# Editing a minibinder against a bacterial diphosphokinase

The target is 2-amino-4-hydroxy-6-hydroxymethyldihydropteridine diphosphokinase from *Xylanibacter caecicola*.

Target sequence: MNNIIISLGSNTDQARNIILAVKMIGEMFPFAEFTEALWTEPVGMKSEKFLNCLCHIKSRDDMAAVESNLKYIERCIGRTAENSMKGIIAIDIDILKFNDTRLHTGDWQRDYIQKLIKNISF

Starting binder sequence: MTEAARSFRRLLGNLGRILRSLSEAEFRRLLRIAADIYRDTVPPETIAELREEALEAWREYRARQ

The predicted pose of the binder on its target:
């Protein structure tokens, strides 16, 4: 059983899009545990504020399979490359840690990640 | 209880943790958004029961913080 930390973020219709992501993640990963959500300012783009949270999921799948499932969720909610280029992010779901391996290492320095990671027990 | 109703209950439980720092008015608004997502797959009386259950659980959780 793999222990995985993912991030969720949305800067458009944020409540609805986070709710949809939480629904689909919970259906796919029944033991998902979510942190509280925080409003954050966009970094490196001009956009509306983000609503962000983290989630701990457990899965027997490898990292590639988990990533594929998360990409599927993003597509179902309506993330498009065209909108992302315009700074419009319906939903962004990233793997931050897969077991003992950190990914997106630059993101770990962001204040909201440091604040929320304290609420995830291993 | 149906699979859809179990999914809705799970969602509401998760939202209670995610949204614990909101006002009750905002939490009720978000529960309506969640209910609208399930309106065609969960009976209205079950939606009402599960929303009330979630609101009570959220209130209790907040009272302990």

Every structure and outcome here is a computed prediction, not a measurement.

## Mutant 1: L11D

The starting binder is the first template, the design that is edited until a mutant outranks it. Its L11, in helix 1, rests against target I19, V22 and K23. L11D is predicted to be strongly deleterious. Aspartate keeps only K23, while binder S7 loses target E27 and binder I18 loses target V22. A carboxylate is probably costly to bury against this nonpolar patch.

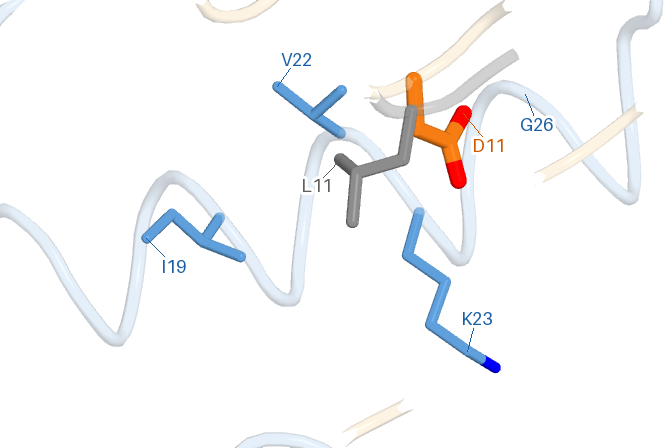
L11D beside target I19, V22 and K23, with the old side chain gray, the new one orange and target residues blue. Here and below, any dashes link polar atoms that lie close in one sampled model; the discussion ignores those that don't recur across predictions.

## Mutant 2: N14R

Binder N14, in helix 1, lies against target V22 and F34. With arginine here, the mutant ranks far lower than the template. R14 keeps both partners and hydrogen-bonds to the backbone of target P30, but binder S7, R10 and L11 lose their packing against target E27, G26 and I19, respectively. In this template, accommodating arginine may unsettle helix 1.

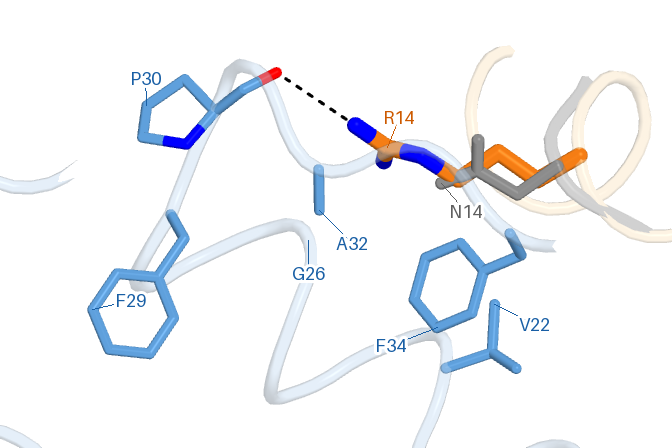
N14R with target V22, P30 and F34.

## Mutant 3: I33E

I33E places a charge in helix 2, where isoleucine contacts target R16 and I19. The mutant underperforms badly in silico. Glutamate forms a salt bridge with R16 but gives up the packing against both residues, suggesting that an ion pair cannot replace nonpolar contact here.

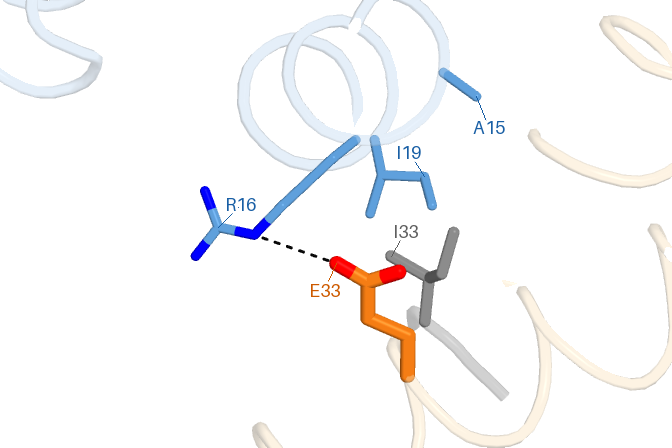
I33E with target A15, R16 and I19.

## Mutant 4: N14L

N14L swaps the amide beside target V22 and F34 for a hydrocarbon of similar size. It ranks far lower. Leucine touches the same residues, while binder S7 and R10 stop packing against target E27 and G26. The position may need a polar group despite its nonpolar neighbours.

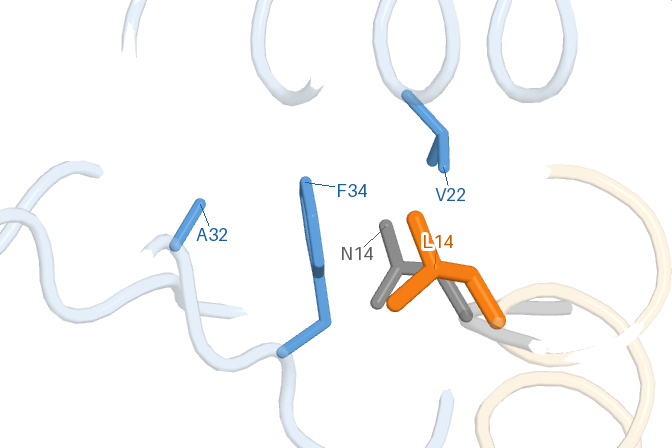
N14L with target V22, A32 and F34.

## Mutant 5: I18Y

Binder I18, late in helix 1, nestles among target V22, F34 and A37 and shares a backbone hydrogen bond with A37. I18Y is predicted to be highly deleterious. Tyrosine lies instead along target E33, F34 and T35, the backbone bond moves to target E36, and binder R20 loses hold of E36. The ring is probably too large for the original site and shifts the binder along this loop.

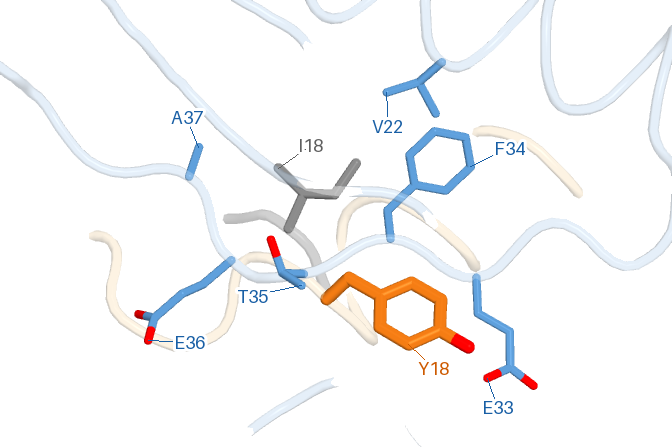
I18Y with target V22 and the stretch from E33 to A37.

## Mutant 6: R10H

R10H shortens a helix 1 side chain that leans on target G26. The mutant ranks lower. Histidine still reaches G26, but binder S7 loses packing with target E27, and binder R20 parts from target E36. These scattered losses hint at a shifted pose without establishing a cause.

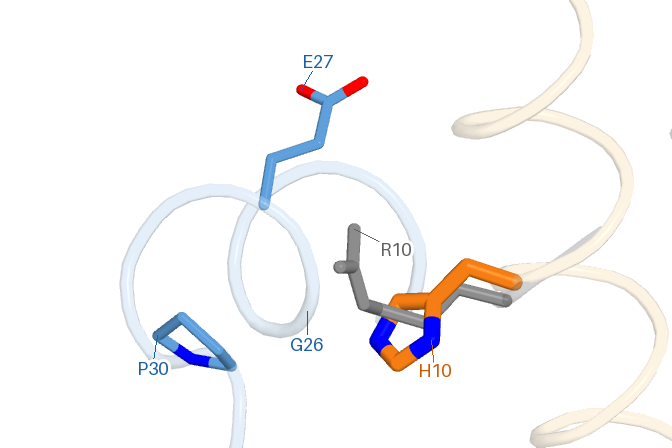
R10H with target G26, E27 and P30.

## Mutant 7: L30A

Binder L30, in helix 2, contacts target I19, and L30A trims it to a methyl group. The mutant outperforms the template in silico and becomes the new template. Alanine only grazes I19, and no new contact explains the gain. One possibility is that leucine crowds the place where the binder's helices meet the target.

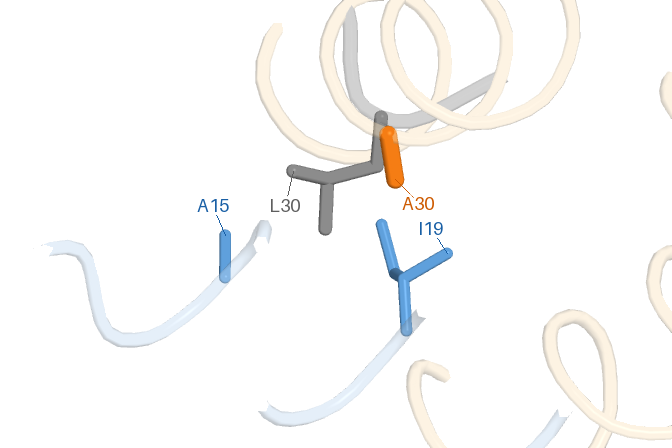
L30A with target A15 and I19.

## Mutant 8: E49R

On the template now carrying L30A, E49R reverses a charge in helix 3 that has no lasting contact with the target. The edit is predicted to be neutral and is not kept. Arginine finds no partner either, as expected for a position outside the interface.

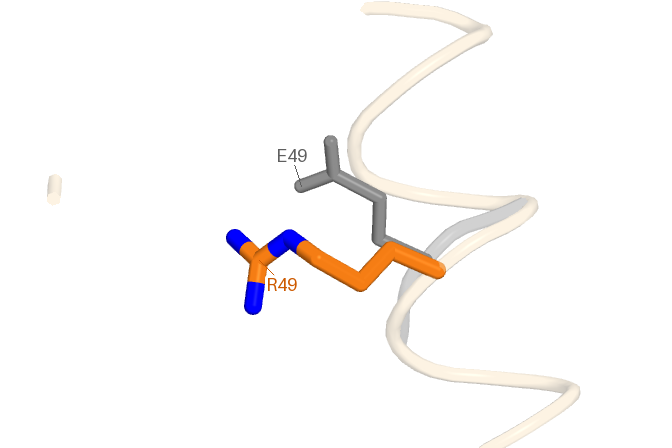
E49R, with no target residue near enough to draw.

## Mutant 9: L15M

Binder L15, in helix 1, sits against target I19. L15M, which offers a longer, unbranched side chain, ranks lower. Methionine still meets I19, so the difference may lie in its shape or in the cost of ordering a more flexible chain.

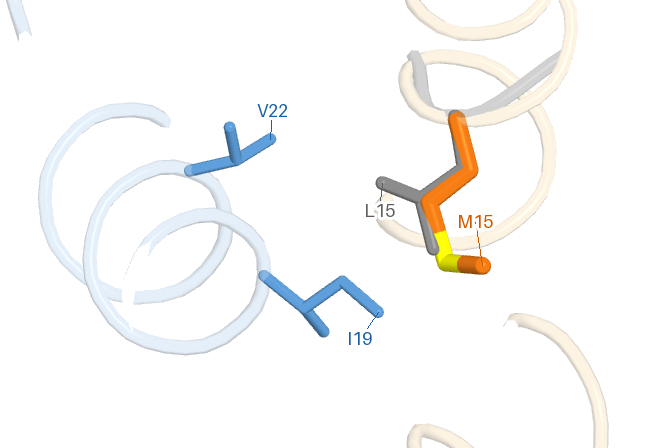
L15M with target I19 and V22.

## Mutant 10: L15F

L15F replaces the same leucine, next to target I19, with an aromatic residue. The mutant underperforms by a wide margin in silico. Phenylalanine retains I19, but binder I18 no longer packs against target A37. The bulky ring plausibly pries the neighbouring interface apart.

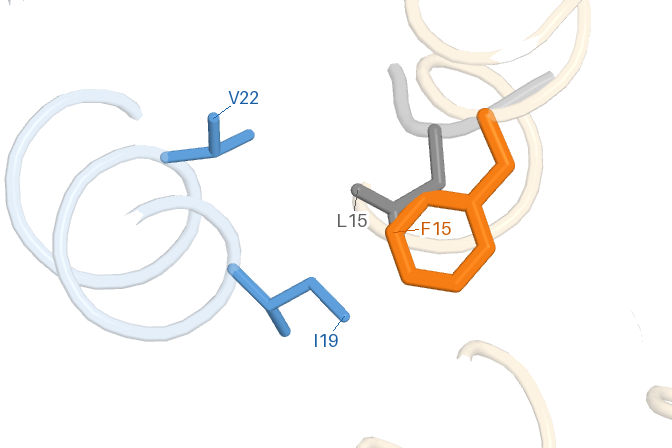
L15F with target I19 and V22.

## Mutant 11: S21Y

Binder S21, in the loop after helix 1, hydrogen-bonds to target E36. S21Y ranks about level with the template, so serine stays. Tyrosine rests against E36 without the hydrogen bond, and the two kinds of contact may be of similar value here.

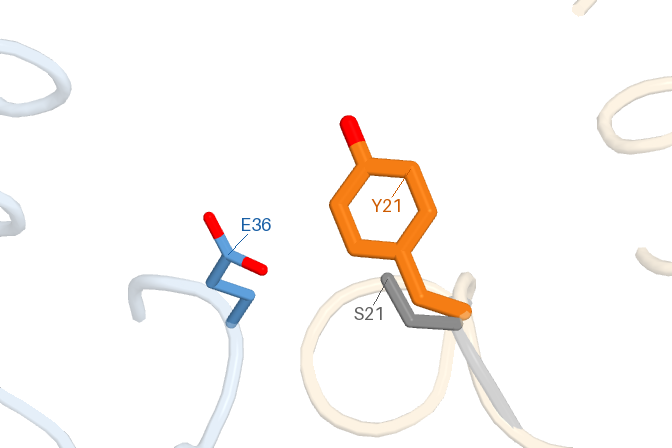
S21Y with target E36.

## Mutant 12: R29L

Binder R29, in helix 2, only brushes target A15. R29L is predicted to be deleterious. Leucine makes no persistent contact with the target. So little packing is lost that the missing positive charge is a likelier cause.

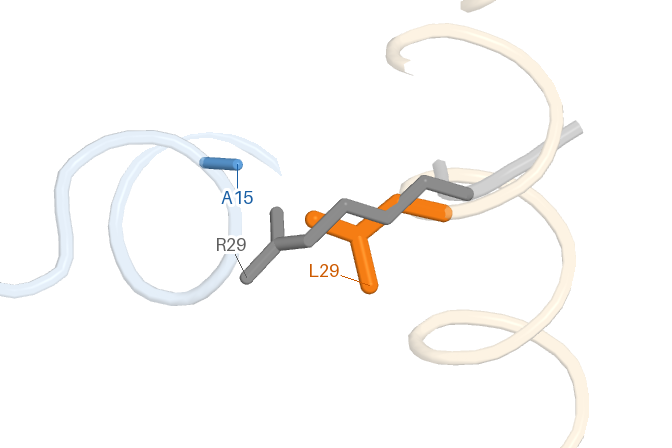
R29L with target A15.

## Mutant 13: R20K

The binder's loop residue R20 lies against target E36 and forms a salt bridge with it. R20K is predicted to be neutral, and the template is unchanged. Lysine keeps the packing without the salt bridge, which suggests that this ion pair contributes little.

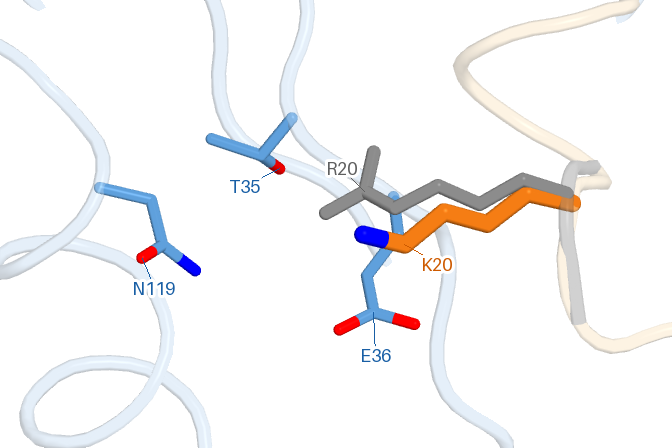
R20K with target T35, E36 and N119.

## Mutant 14: R29W

R29W puts a large ring system where arginine skims target A15. The mutant ranks lower. Tryptophan gains no stable foothold on the target, so bulk appears to be no substitute for arginine's charged tip.

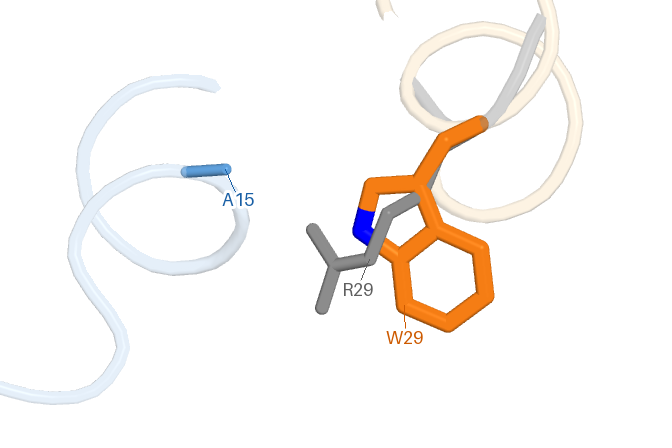
R29W with target A15.

## Mutant 15: L15A

L15A removes most of the helix 1 side chain that covers target I19. The mutant underperforms in silico. Alanine hardly reaches I19, and binder S7 loses its hydrogen bond to target E27. Meanwhile, binder L22 meets target W39, binder A30 meets target I19, and binder R29 pairs with target D13. These gains apparently fail to repay the loss of leucine's fit.

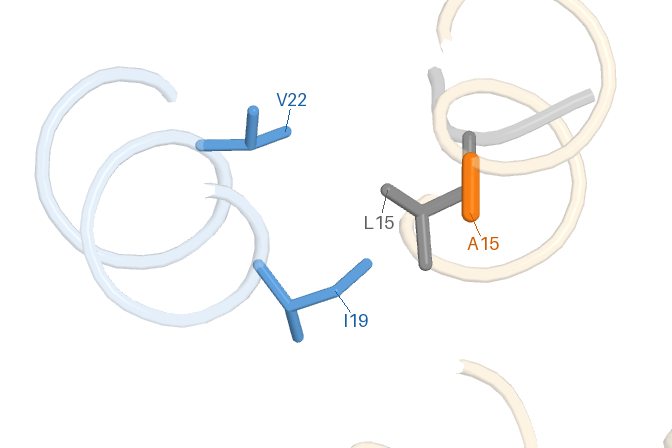
L15A with target I19 and V22.

## Mutant 16: N14H

N14H sets a polar ring where asparagine touches target V22 and F34. It ranks about the same as the template and is not carried forward. Histidine preserves both contacts and, being able to hydrogen-bond, may be a fair stand-in for the amide.

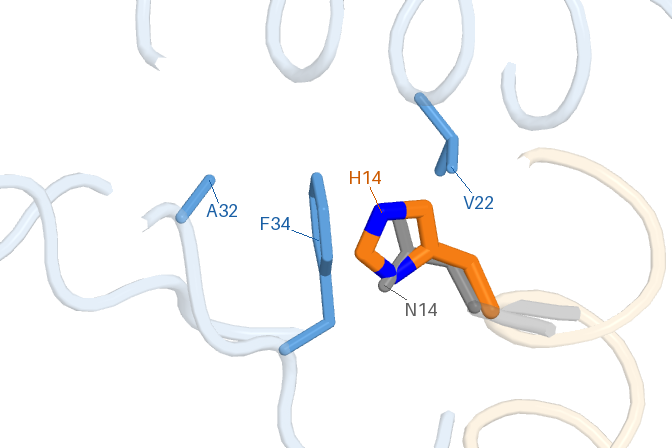
N14H with target V22, A32 and F34.

## Mutant 17: R29Y

R29Y exchanges the arginine at the fringe of target A15 for a ring bearing a hydroxyl. The edit is predicted to be deleterious. Like leucine and tryptophan, tyrosine does not settle on the target. All three lack a positive charge, which may matter because target D13 is nearby.

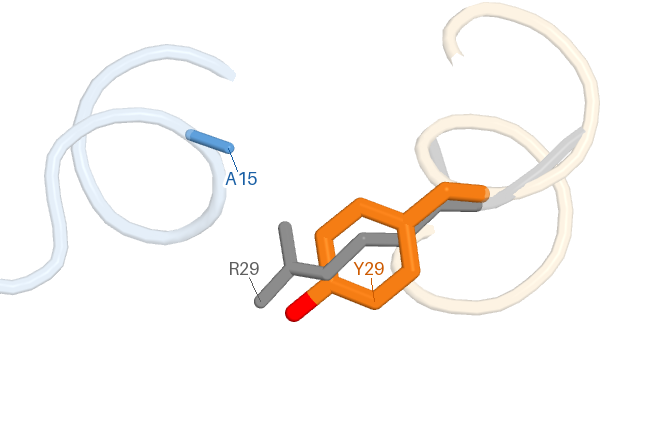
R29Y with target A15.

## Mutant 18: R20P

R20P replaces the loop arginine that pairs with target E36. The mutant ranks lower. Proline still touches E36, but the salt bridge goes, as does the hydrogen bond from binder S21. Since lysine drops the salt bridge without penalty, the likelier problem is that proline constrains the loop and misplaces S21.

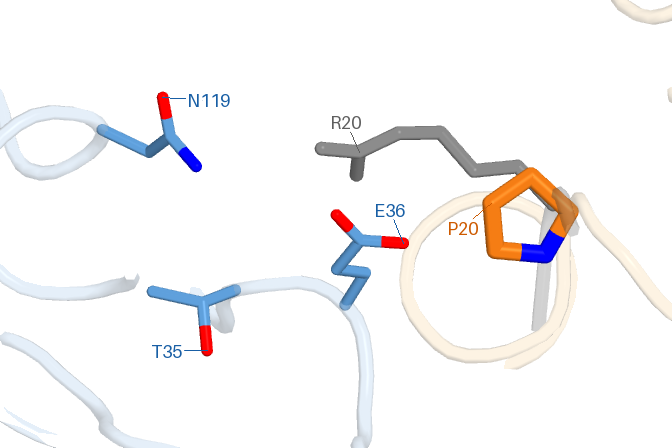
R20P with target T35, E36 and N119.

## Mutant 19: N14R

N14R again replaces the asparagine beside target V22 and F34, now on the L30A template. The mutant ranks higher and becomes the template. As before, R14 keeps both contacts and hydrogen-bonds to the backbone of target P30, while binder L11 loses target I19. This time binder R29 gains a salt bridge with target D13 and binder I33 reaches target A15, although binder S7 loses its hydrogen bond to target E27.

Only L30A separates this design from mutant 2, so the effect of N14R depends on position 30. The smaller residue may let helix 2 settle closer as helix 1 adjusts to arginine.

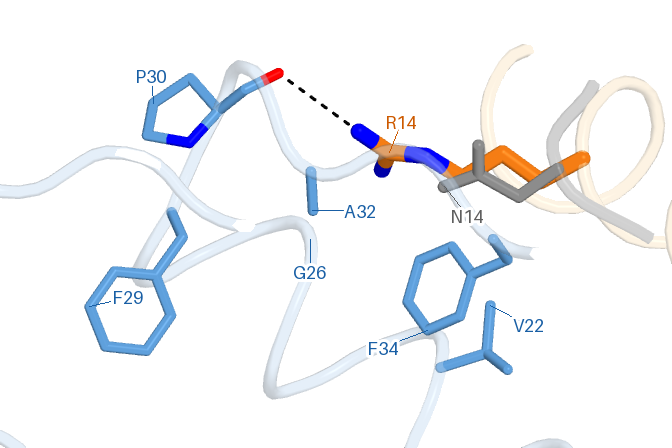
N14R with target V22, G26, P30 and F34.

## The resulting design

The best design is L30A+N14R, which ranks far higher than the starting binder and has a confidently predicted interface.

Final binder sequence: MTEAARSFRRLLGRLGRILRSLSEAEFRRALRIAADIYRDTVPPETIAELREEALEAWREYRARQ

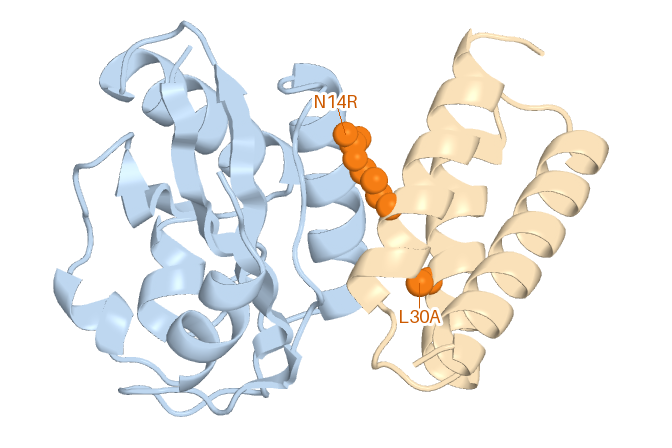
The final complex, with the target pale blue, the binder pale orange and the side chains changed by L30A+N14R as orange spheres.

## What this target wants from a binder

The predictions favor a nonpolar core of moderately sized side chains. On helix 1, binder L11 covers target V22 and K23, binder L15 covers target I19, and binder I18 fits among target V22, F34 and A37, with a backbone hydrogen bond to A37. On helix 2, binder I33 spans target A15, R16 and I19. Binder I37 and Y38, which remain untested, add packing around target K23.

Around this core, the models prefer arginine at binder position 29, within reach of target D13, and alanine over leucine at position 30. With that alanine present, they also favor arginine at position 14, bonded to the backbone of target P30. The binder loop facing target E36 is more tolerant, accepting lysine at 20 or tyrosine at 21.

In the binder, the predictions disfavor acidic residues at 11 and 33, aromatic rings at 15 and 18, methionine or alanine at 15, histidine at 10, uncharged replacements at 29 and proline at 20. While L30 is present, they also weigh heavily against leucine or arginine at 14.